The target is a response regulator transcription factor from a Dehalococcoidia bacterium.

Target sequence: MRKSPLILVADDEEPLLRLLKVSLGLEGYDVVTASNGEKAVQAFEGSDPDLAILDIGMPVVDGFGVLKAIREQSTIPVIMLTAMDESSHLERALAGGADDFMTKPFDRIELMARVRAKLRRNGSHHRKQLAESRSRTTGH

Starting minibinder sequence: MKTVKFSKEEALEMLEYMKKYFIGVDESDADYIKEILEEDEDITAANMSVDNDGSLKFELIKD

This is the structural model for those sequences.
């Protein structure tokens, strides 16, 4: 039984991954990190997180690629986090199904407030489409 | 509340990461803590926690 929300954080800047893991952990969340997009997709599939924070500019599989992979299976909240020079991708992120968009550097208190808000509104929505369709609903 | 314990070296790294990635980090407070960590031999570690206003703080640990 999971007692704390699990947050996936994907970013190729290891110092930021460590900082966010510590910072989110202090807020009471469990955290799984990924240092590139391929690992982020693997972590999403292997851990079923309740929310994802994705850097856009990751190598090989970028944040948009990870967002697409997540949206094929899930409606969990996704916050895109990116450098200022990539902010022109806001429209693309939202069209791809991201729930929020923030630039680096960012206000920690603001990020945590957005995470709390997304998790509160979506706490019961996280589902795998296949598992939902096979739930124990027996016809009458 | 939750805390994370760091060695002196780890705490110094975290202070630099906070300055780089977070808006609004008070550099004078960060520099003060860094100075104490570097100069006081009795300090062996630091606990990071979230203060009442949502900001991060360090509590220095003496041996």
């Amino acid at each position: 039984m999971r007692k704390s929300p699990l947050i996936l954080v994907a970013d190729d800047e290891e110092p930021l991954l460590r900082l966010l893991k510590v910072s989110l952990g202090l807020e009471g969340y469990d955290v799984v990190t990924a240092s590139n997009g391929e690992k982020a997709v693997q972590a999403f599939e292997g851990s079923d997180p309740d929310l994802a924070i994705l850097d856009i500019g990751m190598p090989v599989v970028d944040g948009f690629g990870v967002l697409k992979a997540i949206r094929e299976q899930s409606t969990i909240p996704v916050i895109m986090l990116t450098a200022m020079d990539e902010s022109s991708h806001l429209e693309r992120a939202l069209a791809g199904g991201a729930d929020d968009f923030m630039t680096k550097p960012f206000d920690r208190i603001e990020l945590m407030a957005r995470v709390r808000a997304k998790l509160r509104r979506n706490g019961s929505h996280h589902r795998k489409q296949l598992a939902e369709s096979r739930s124990r609903t027996t016809g009458h | 509340m939750k805390t994370v314990k760091f060695s002196k070296e780890e705490a110094l790294e975290m202070l630099e990461y906070m300055k780089k990635y977070f808006i609004g980090v008070d550099e004078s407070d960060a520099d003060y803590i860094k100075e104490i960590l570097e100069e006081d031999e009795d300090i062996t570690a630091a606990n990071m926690s979230v203060d009442n206003d949502g900001s991060l703080k360090f509590e220095l640990i003496k041996d």

All structures and binding effects described here were computed, not measured.

## Trial 1: K2E, E10R, S49G

The K2E/E10R/S49G form of the binder was predicted to grip the target less tightly than the starting design, which remained the baseline. The binder's Lys2, in a loop, had rested against target Leu26 and Gly28, whereas Glu2 only grazed Leu26. On binder helix 1, Arg10 put a positive charge near target Arg18, while position 49 on strand 2 stayed marginal. Lost packing and repulsion may have outweighed the gains, which included a salt bridge from binder Asp26 to target Arg108.

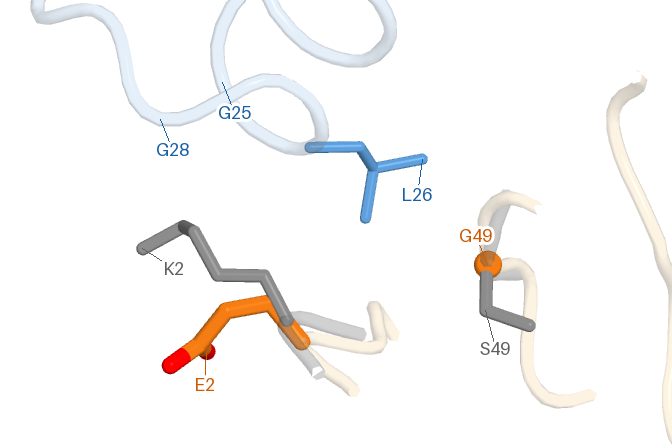
K2E and S49G beside target Gly25, Leu26 and Gly28, with old side chains in gray, new ones in orange and target residues in blue. These views use one predicted model apiece and draw its polar contacts as dashes; the description keeps to bonds found in a majority of the models.

## Trial 2: V4F, E10R, I23F

Our model suggested that V4F, E10R and I23F together hindered recognition of the target, so none was kept. On binder strand 1, Phe4 retained the contact with target Val22 but lost Leu26, while the loop residue Phe23 extended its packing to target Asp107. Arg10 again sat near target Arg18, which lost its salt bridge to binder Glu13. That made the charge reversal a suspect, although it was not tested alone.

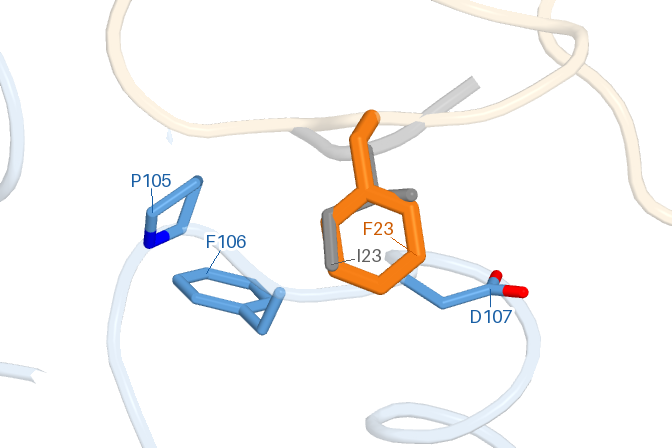
I23F with target Pro105, Phe106 and Asp107.

## Trial 3: M14Y, L56W

Predicted affinity for the M14Y/L56W variant went down, and the baseline stood. On binder helix 1, Met14 had lain against target Arg18 and Leu19. Tyr14 traded Arg18 for Val22 and hydrogen-bonded to target Ser23 and the Leu19 backbone. On strand 3, Trp56 gave up most of the contact that leucine had made with target Arg108. The larger rings may have fitted too poorly for the new hydrogen bonds to compensate.

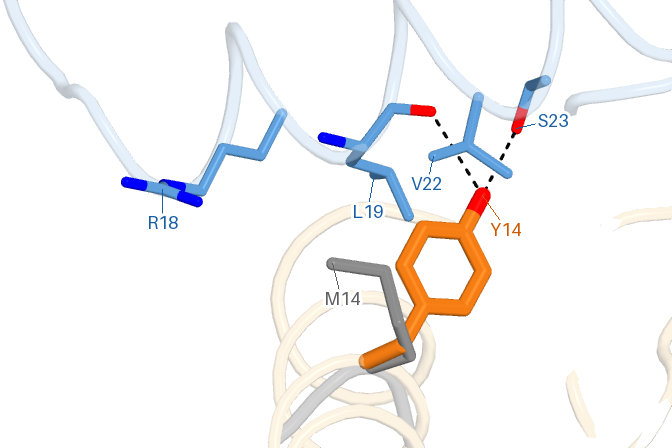
M14Y with target Arg18, Leu19, Val22 and Ser23.

## Trial 4: Y17L, Y21M

Once Y17L and Y21M were made, the modelled interaction was undermined, and both were dropped. On binder helix 1, Leu17 still met target Pro15 and Leu19 but no longer reached Arg18. Met21 kept the backbone hydrogen bond to target Phe106 and picked up Lys104, but lost the tyrosine's hydrogen bond to target Glu13 and its packing against Glu13 and Pro15. The aromatic rings probably covered this surface better.

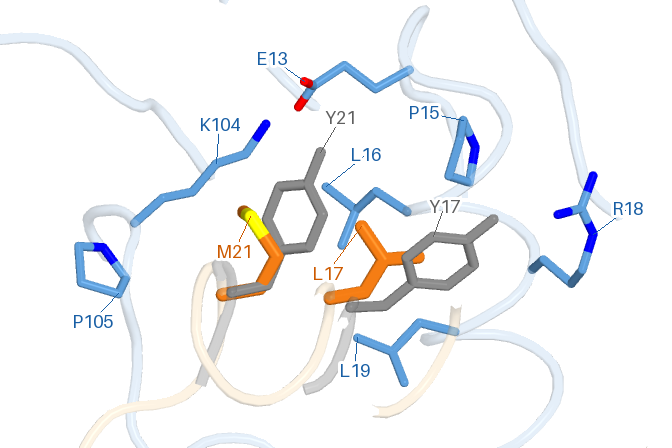
Y21M and Y17L with target Glu13, Pro15, Leu16, Arg18, Leu19, Lys104 and Pro105.

## Trial 5: M14I, I23V, L56M

With M14I, I23V and L56M present, the binder's hold was predicted to loosen, so the baseline was unchanged. Each new side chain kept its predecessor's target partners: Arg18 and Leu19 for Ile14, Pro105 and Phe106 for Val23, and Arg108 for Met56. These swaps preserved hydrophobic character while altering shape, and the contacts did not explain the decline.

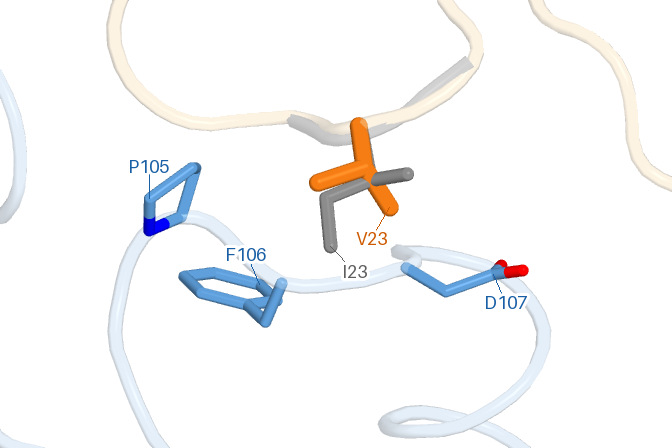
I23V beside target Pro105, Phe106 and Asp107.

## Trial 6: F22V, M48E

The F22V/M48E form was computed to grip the target far less tightly and was discarded. From its binder loop, Phe22 had spanned target Leu19, Phe106 and Arg108, but the smaller valine reached only Phe106. On strand 2, Glu48 still lay against target Leu26, now setting a carboxylate against a hydrophobic side chain. Either the lost ring or the cost of stripping water from that charge could have contributed.

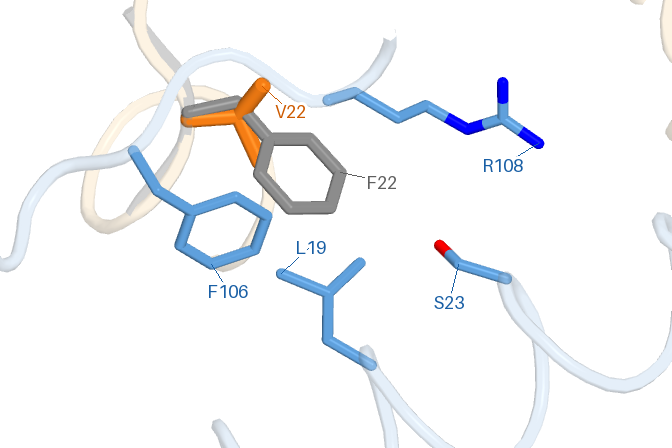
F22V with target Leu19, Ser23, Phe106 and Arg108.

## Trial 7: K20H, Y21F

Our model suggested that K20H with Y21F left recognition about the same, and the pair was not adopted. Binder position 20 was peripheral with either side chain. Phe21 lost the hydrogen bond to target Glu13 but preserved the packing against target Glu13, Pro15, Leu16 and Leu19, along with the backbone bond to Phe106. Unless the changes offset each other, the tyrosine hydroxyl contributed little.

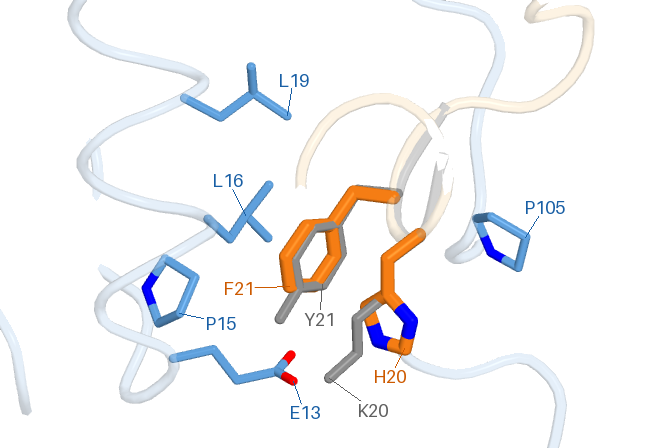
Y21F and K20H with target Glu13, Pro15, Leu16, Leu19 and Pro105.

## Trial 8: I23T, S55H

Predicted affinity for the I23T/S55H variant went up, and it became the baseline. Threonine is branched like isoleucine but carries a hydroxyl. Binder Thr23 kept the packing against target Pro105 and Phe106 and the backbone bond to Phe106, and added a hydrogen bond to the Asp107 backbone. On strand 3, His55 settled against target Ile109, which serine had only brushed. Both changes added contact without sacrificing any, so either may have driven the gain.

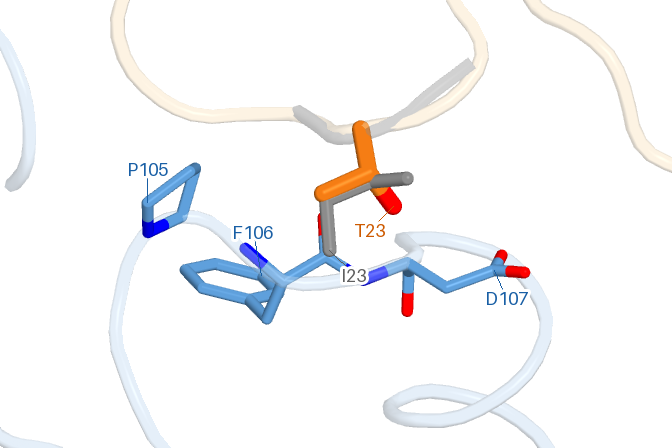
I23T with target Pro105, Phe106 and Asp107.

## Trial 9: V50A, G54I

Once V50A and G54I were made, the predicted interaction fell far below the new baseline, and neither was kept. On binder strand 2, Ala50 only skimmed target Leu26, where valine had packed. Ile54 on strand 3 preserved the backbone hydrogen bond to target Arg108, but binder His55 came off target Ile109 and binder Asp53 ended up near the similarly charged target Glu27. Replacing a flexible glycine may have distorted this stretch.

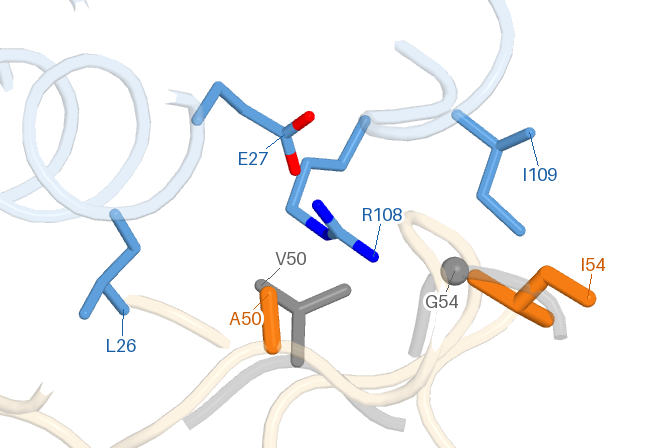
V50A and G54I with target Leu26, Glu27, Arg108 and Ile109.

## Trial 10: K2I, M14Y, V50P

With K2I, M14Y and V50P in place, the binder's hold was expected to loosen greatly, and the baseline stood. Binder Ile2 kept target Leu26 but lost Gly28, and Tyr14 again exchanged target Arg18 for Val22 and Ser23. Pro50 still met target Leu26, although binder Met48 no longer did. Proline lacks the backbone NH used in strand pairing, so it may have disturbed strand 2.

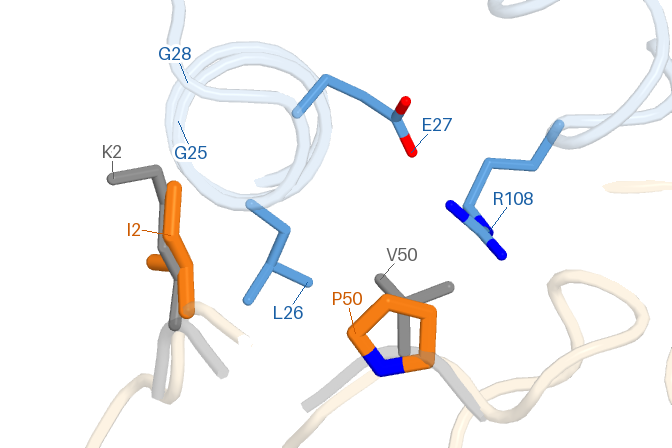
K2I and V50P with target Gly25, Leu26, Glu27, Gly28 and Arg108.

## Trial 11: Y17V, G54E

The Y17V/G54E form was predicted to grip much less tightly and was set aside. Binder Val17 touched target Pro15 and Leu19, as tyrosine did in this baseline, and Glu54 kept the backbone bond to target Arg108 while adding Ile109. Nearby, binder Tyr21 exchanged target Pro15 and Leu19 for Lys104. These shifts did not readily explain so large a drop, though losing the ring or the glycine's backbone freedom could have mattered.

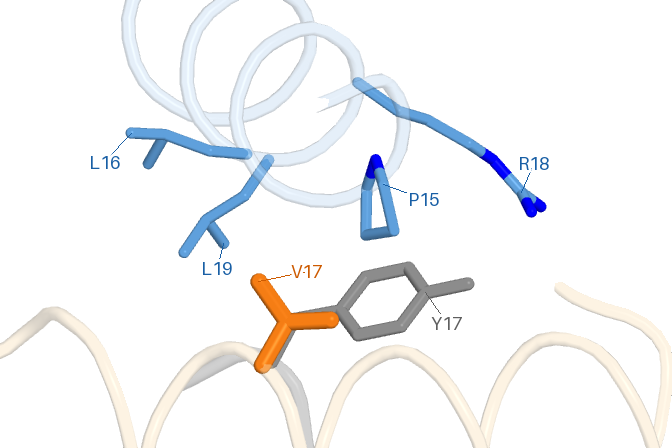
Y17V with target Pro15, Leu16, Arg18 and Leu19.

## Trial 12: E10Q, F22T

Our model suggested that E10Q with F22T hindered recognition, so both were dropped. Binder Gln10 stayed at the fringe of target Arg18, as glutamate had. Thr22, like valine before it, retained target Phe106 but lost Leu19 and Arg108. The missing ring seemed the likelier cause, and a new salt bridge between binder Asp26 and target Arg108 apparently could not make up for it.

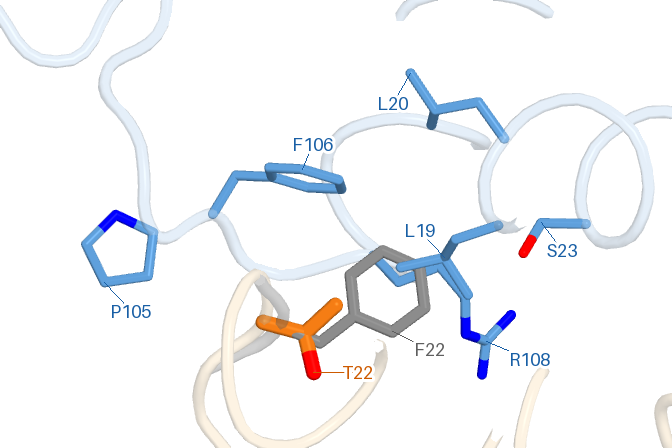
F22T with target Leu19, Leu20, Ser23, Pro105, Phe106 and Arg108.

## Trial 13: K2R, F22K

Predicted affinity for the K2R/F22K variant went down sharply, leaving the baseline in place. Binder Arg2 reproduced lysine's contacts with target Leu26 and Gly28. Lys22, however, made only glancing contacts, and its neighbours Tyr21 and Thr23 both lost their backbone hydrogen bonds to target Phe106. A positive charge probably suited this hydrophobic patch beside target Arg108 poorly, unseating the adjoining binder backbone.

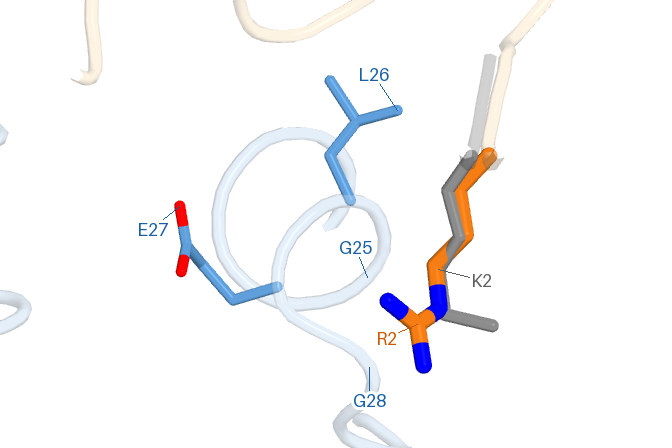
K2R with target Gly25, Leu26, Glu27 and Gly28.

## Trial 14: Y17F, M48Q

Once Y17F and M48Q were made, the computed interaction weakened, and neither was carried forward. Binder Phe17 kept target Pro15 and Leu19 and added Arg18, while Gln48 stayed against target Leu26. Elsewhere, binder His55 lost its contact with target Ile109. A polar amide may have been a poorer partner for Leu26 than methionine, though a role for the missing Tyr17 hydroxyl could not be excluded.

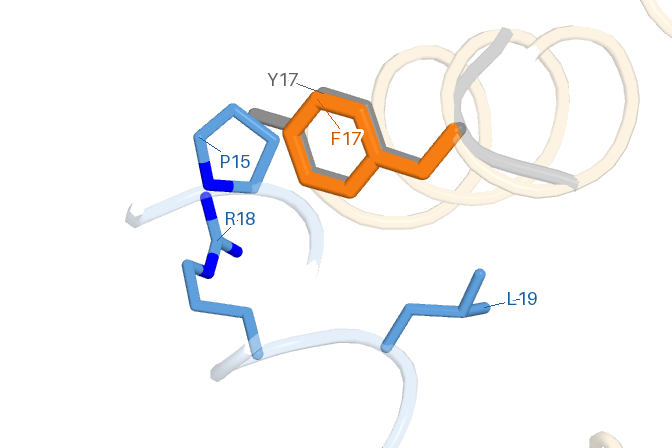
Y17F with target Pro15, Arg18 and Leu19.

## Trial 15: F6Y, M18A, D53H

With F6Y, M18A and D53H present, the modelled hold loosened, and the baseline was retained. On binder strand 1, Tyr6 met target Val22 as phenylalanine had. Ala18 on helix 1 and His53 in a loop remained only lightly in touch with target Leu19 and Ile109, respectively. Binder Met48 moved from target Leu26 to Val22, but the contacts offered no clear cause.

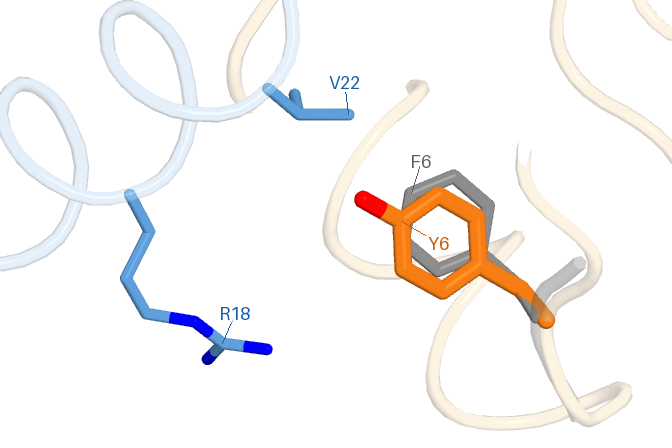
F6Y with target Arg18 and Val22.

## Trial 16: T3E, V4A, E13P

The T3E/V4A/E13P form was predicted to grip far less tightly and was rejected. Binder position 3 stayed peripheral, but Ala4 lost most of valine's contact with target Val22 and Leu26. Replacing binder Glu13 removed the salt bridge to target Arg18 and put a proline into helix 1. Lost packing, lost charge pairing and a strained helix were all plausible contributors.

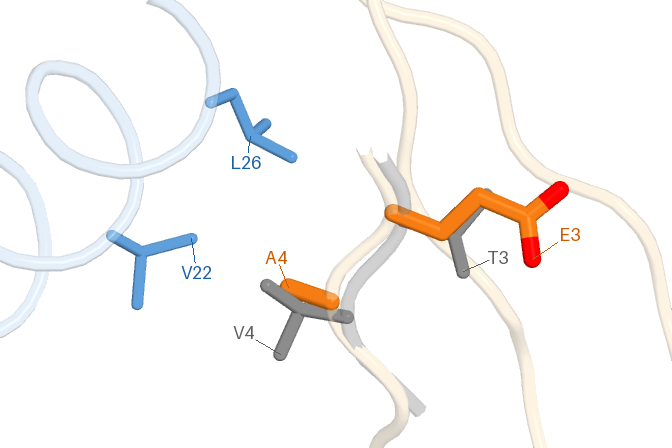
V4A and T3E with target Val22 and Leu26.

## Trial 17: F22L, H55L, L56D

Our model suggested that F22L, H55L and L56D greatly hindered recognition, so none was kept. Binder Leu22 still reached target Leu19, Phe106 and Arg108, while Leu55 largely let go of target Ile109. Asp56 replaced leucine's packing against target Arg108 with a salt bridge. Aspartate is a poor strand former and costly to desolvate, which may have outweighed that pairing, and leucine may have filled the Phe22 site less well.

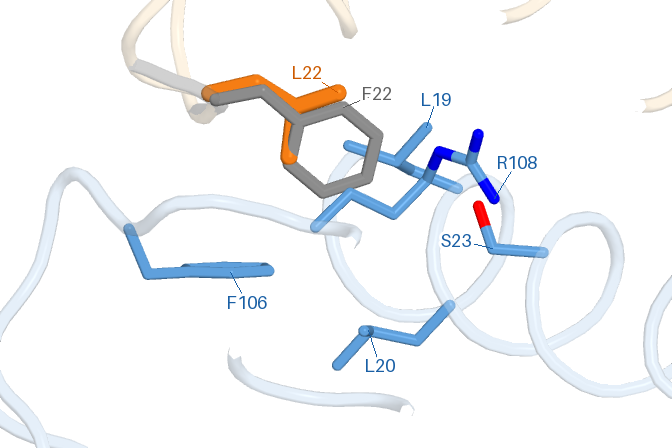
F22L with target Leu19, Leu20, Ser23, Phe106 and Arg108.

## Trial 18: F6Y, V50L

Predicted affinity for the F6Y/V50L variant went down, and the baseline stood. This time binder Tyr6 only grazed target Val22. Leu50 reached target Glu27 as well as Leu26, but binder Val4 lost its own contact with Leu26. The larger side chains may have crowded the binder's strands where they met the target helix.

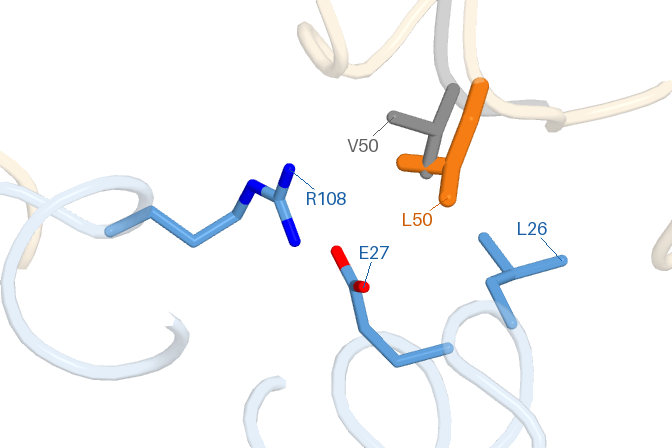
V50L with target Leu26, Glu27 and Arg108.

## Trial 19: K5R, F6E, M14R

Once K5R, F6E and M14R were made, the predicted interaction was strengthened, and this design became the baseline. Binder Arg5, like lysine, had no stable target contact, and Glu6 gave up most of the contact with target Val22. Arg14 lay against target Arg18 and Leu19 as methionine had, despite sharing Arg18's charge.

Contacts also shifted along helix 1. Binder Glu13 gained packing against target Pro15, binder Met18 met target Leu19, and binder Lys20 formed a salt bridge with target Glu13. Meanwhile, binder Tyr17 and Tyr21 both lost target Leu19, and Tyr21 lost Pro15 too. The gain may have come from this reseating of the helix, but no single change could be credited.

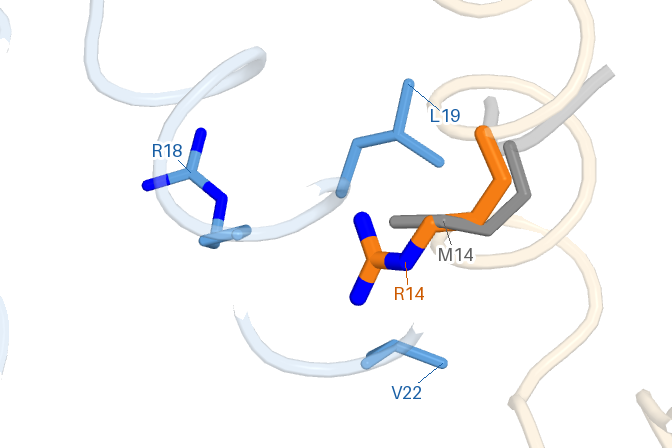
M14R with target Arg18, Leu19 and Val22.

## The best design and what the target favors

The best design came from trial 19 and carried K5R, F6E, M14R, I23T and S55H. It was predicted to bind far better than the start, with a confidently modelled interface.

Final sequence: MKTVRESKEEALERLEYMKKYFTGVDESDADYIKEILEEDEDITAANMSVDNDGHLKFELIKD

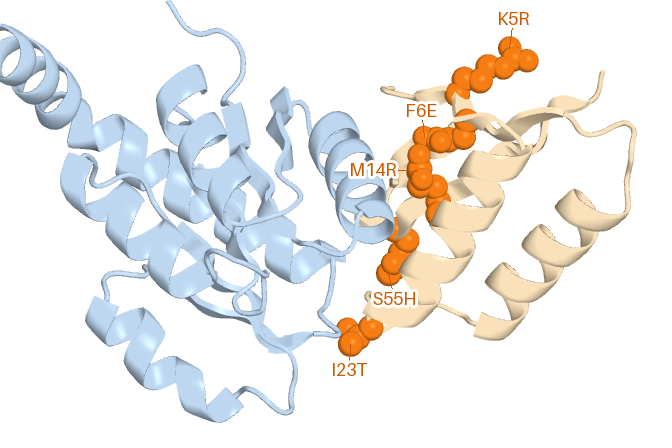
The whole final complex, with the target in pale blue, the binder in pale orange and side chains that differ from the start as orange spheres.

The predictions favored an anchor at binder positions 21 to 23, with backbone hydrogen bonds to target Phe106 on either side of Phe22. That ring finished against target Leu19, Leu20, Phe106 and Arg108, and every variant replacing it fared worse, although always alongside other changes. Position 21 suited an aromatic ring, with or without a hydroxyl. Position 23 suited a threonine that bonded to the target Asp107 backbone. His55 arrived with it, but its packing against target Ile109 did not persist in the final model.

Around target Val22 and Leu26, the predictions favored moderately sized hydrophobic side chains, namely binder Val4, Met48 and Val50, with Lys2 alongside. At target Arg108, they favored binder Gly54 for the backbone hydrogen bond and Leu56 for packing. On helix 1, they favored Tyr17 over target Pro15 and long side chains at 14 and 18 against target Leu19, flanked by salt bridges from binder Glu13 to target Arg18 and from binder Lys20 to target Glu13.

The binder features that the predictions argued against were proline at 13 or 50, alanine at 4 or 50, polar residues at 48, arginine at 10, and replacements for Tyr17, Phe22, Gly54 or Leu56. Each of these was inferred from combined changes. An added hydrogen bond or salt bridge did not ensure better predicted binding, and a nearby like charge, as with binder Arg14, did not rule it out.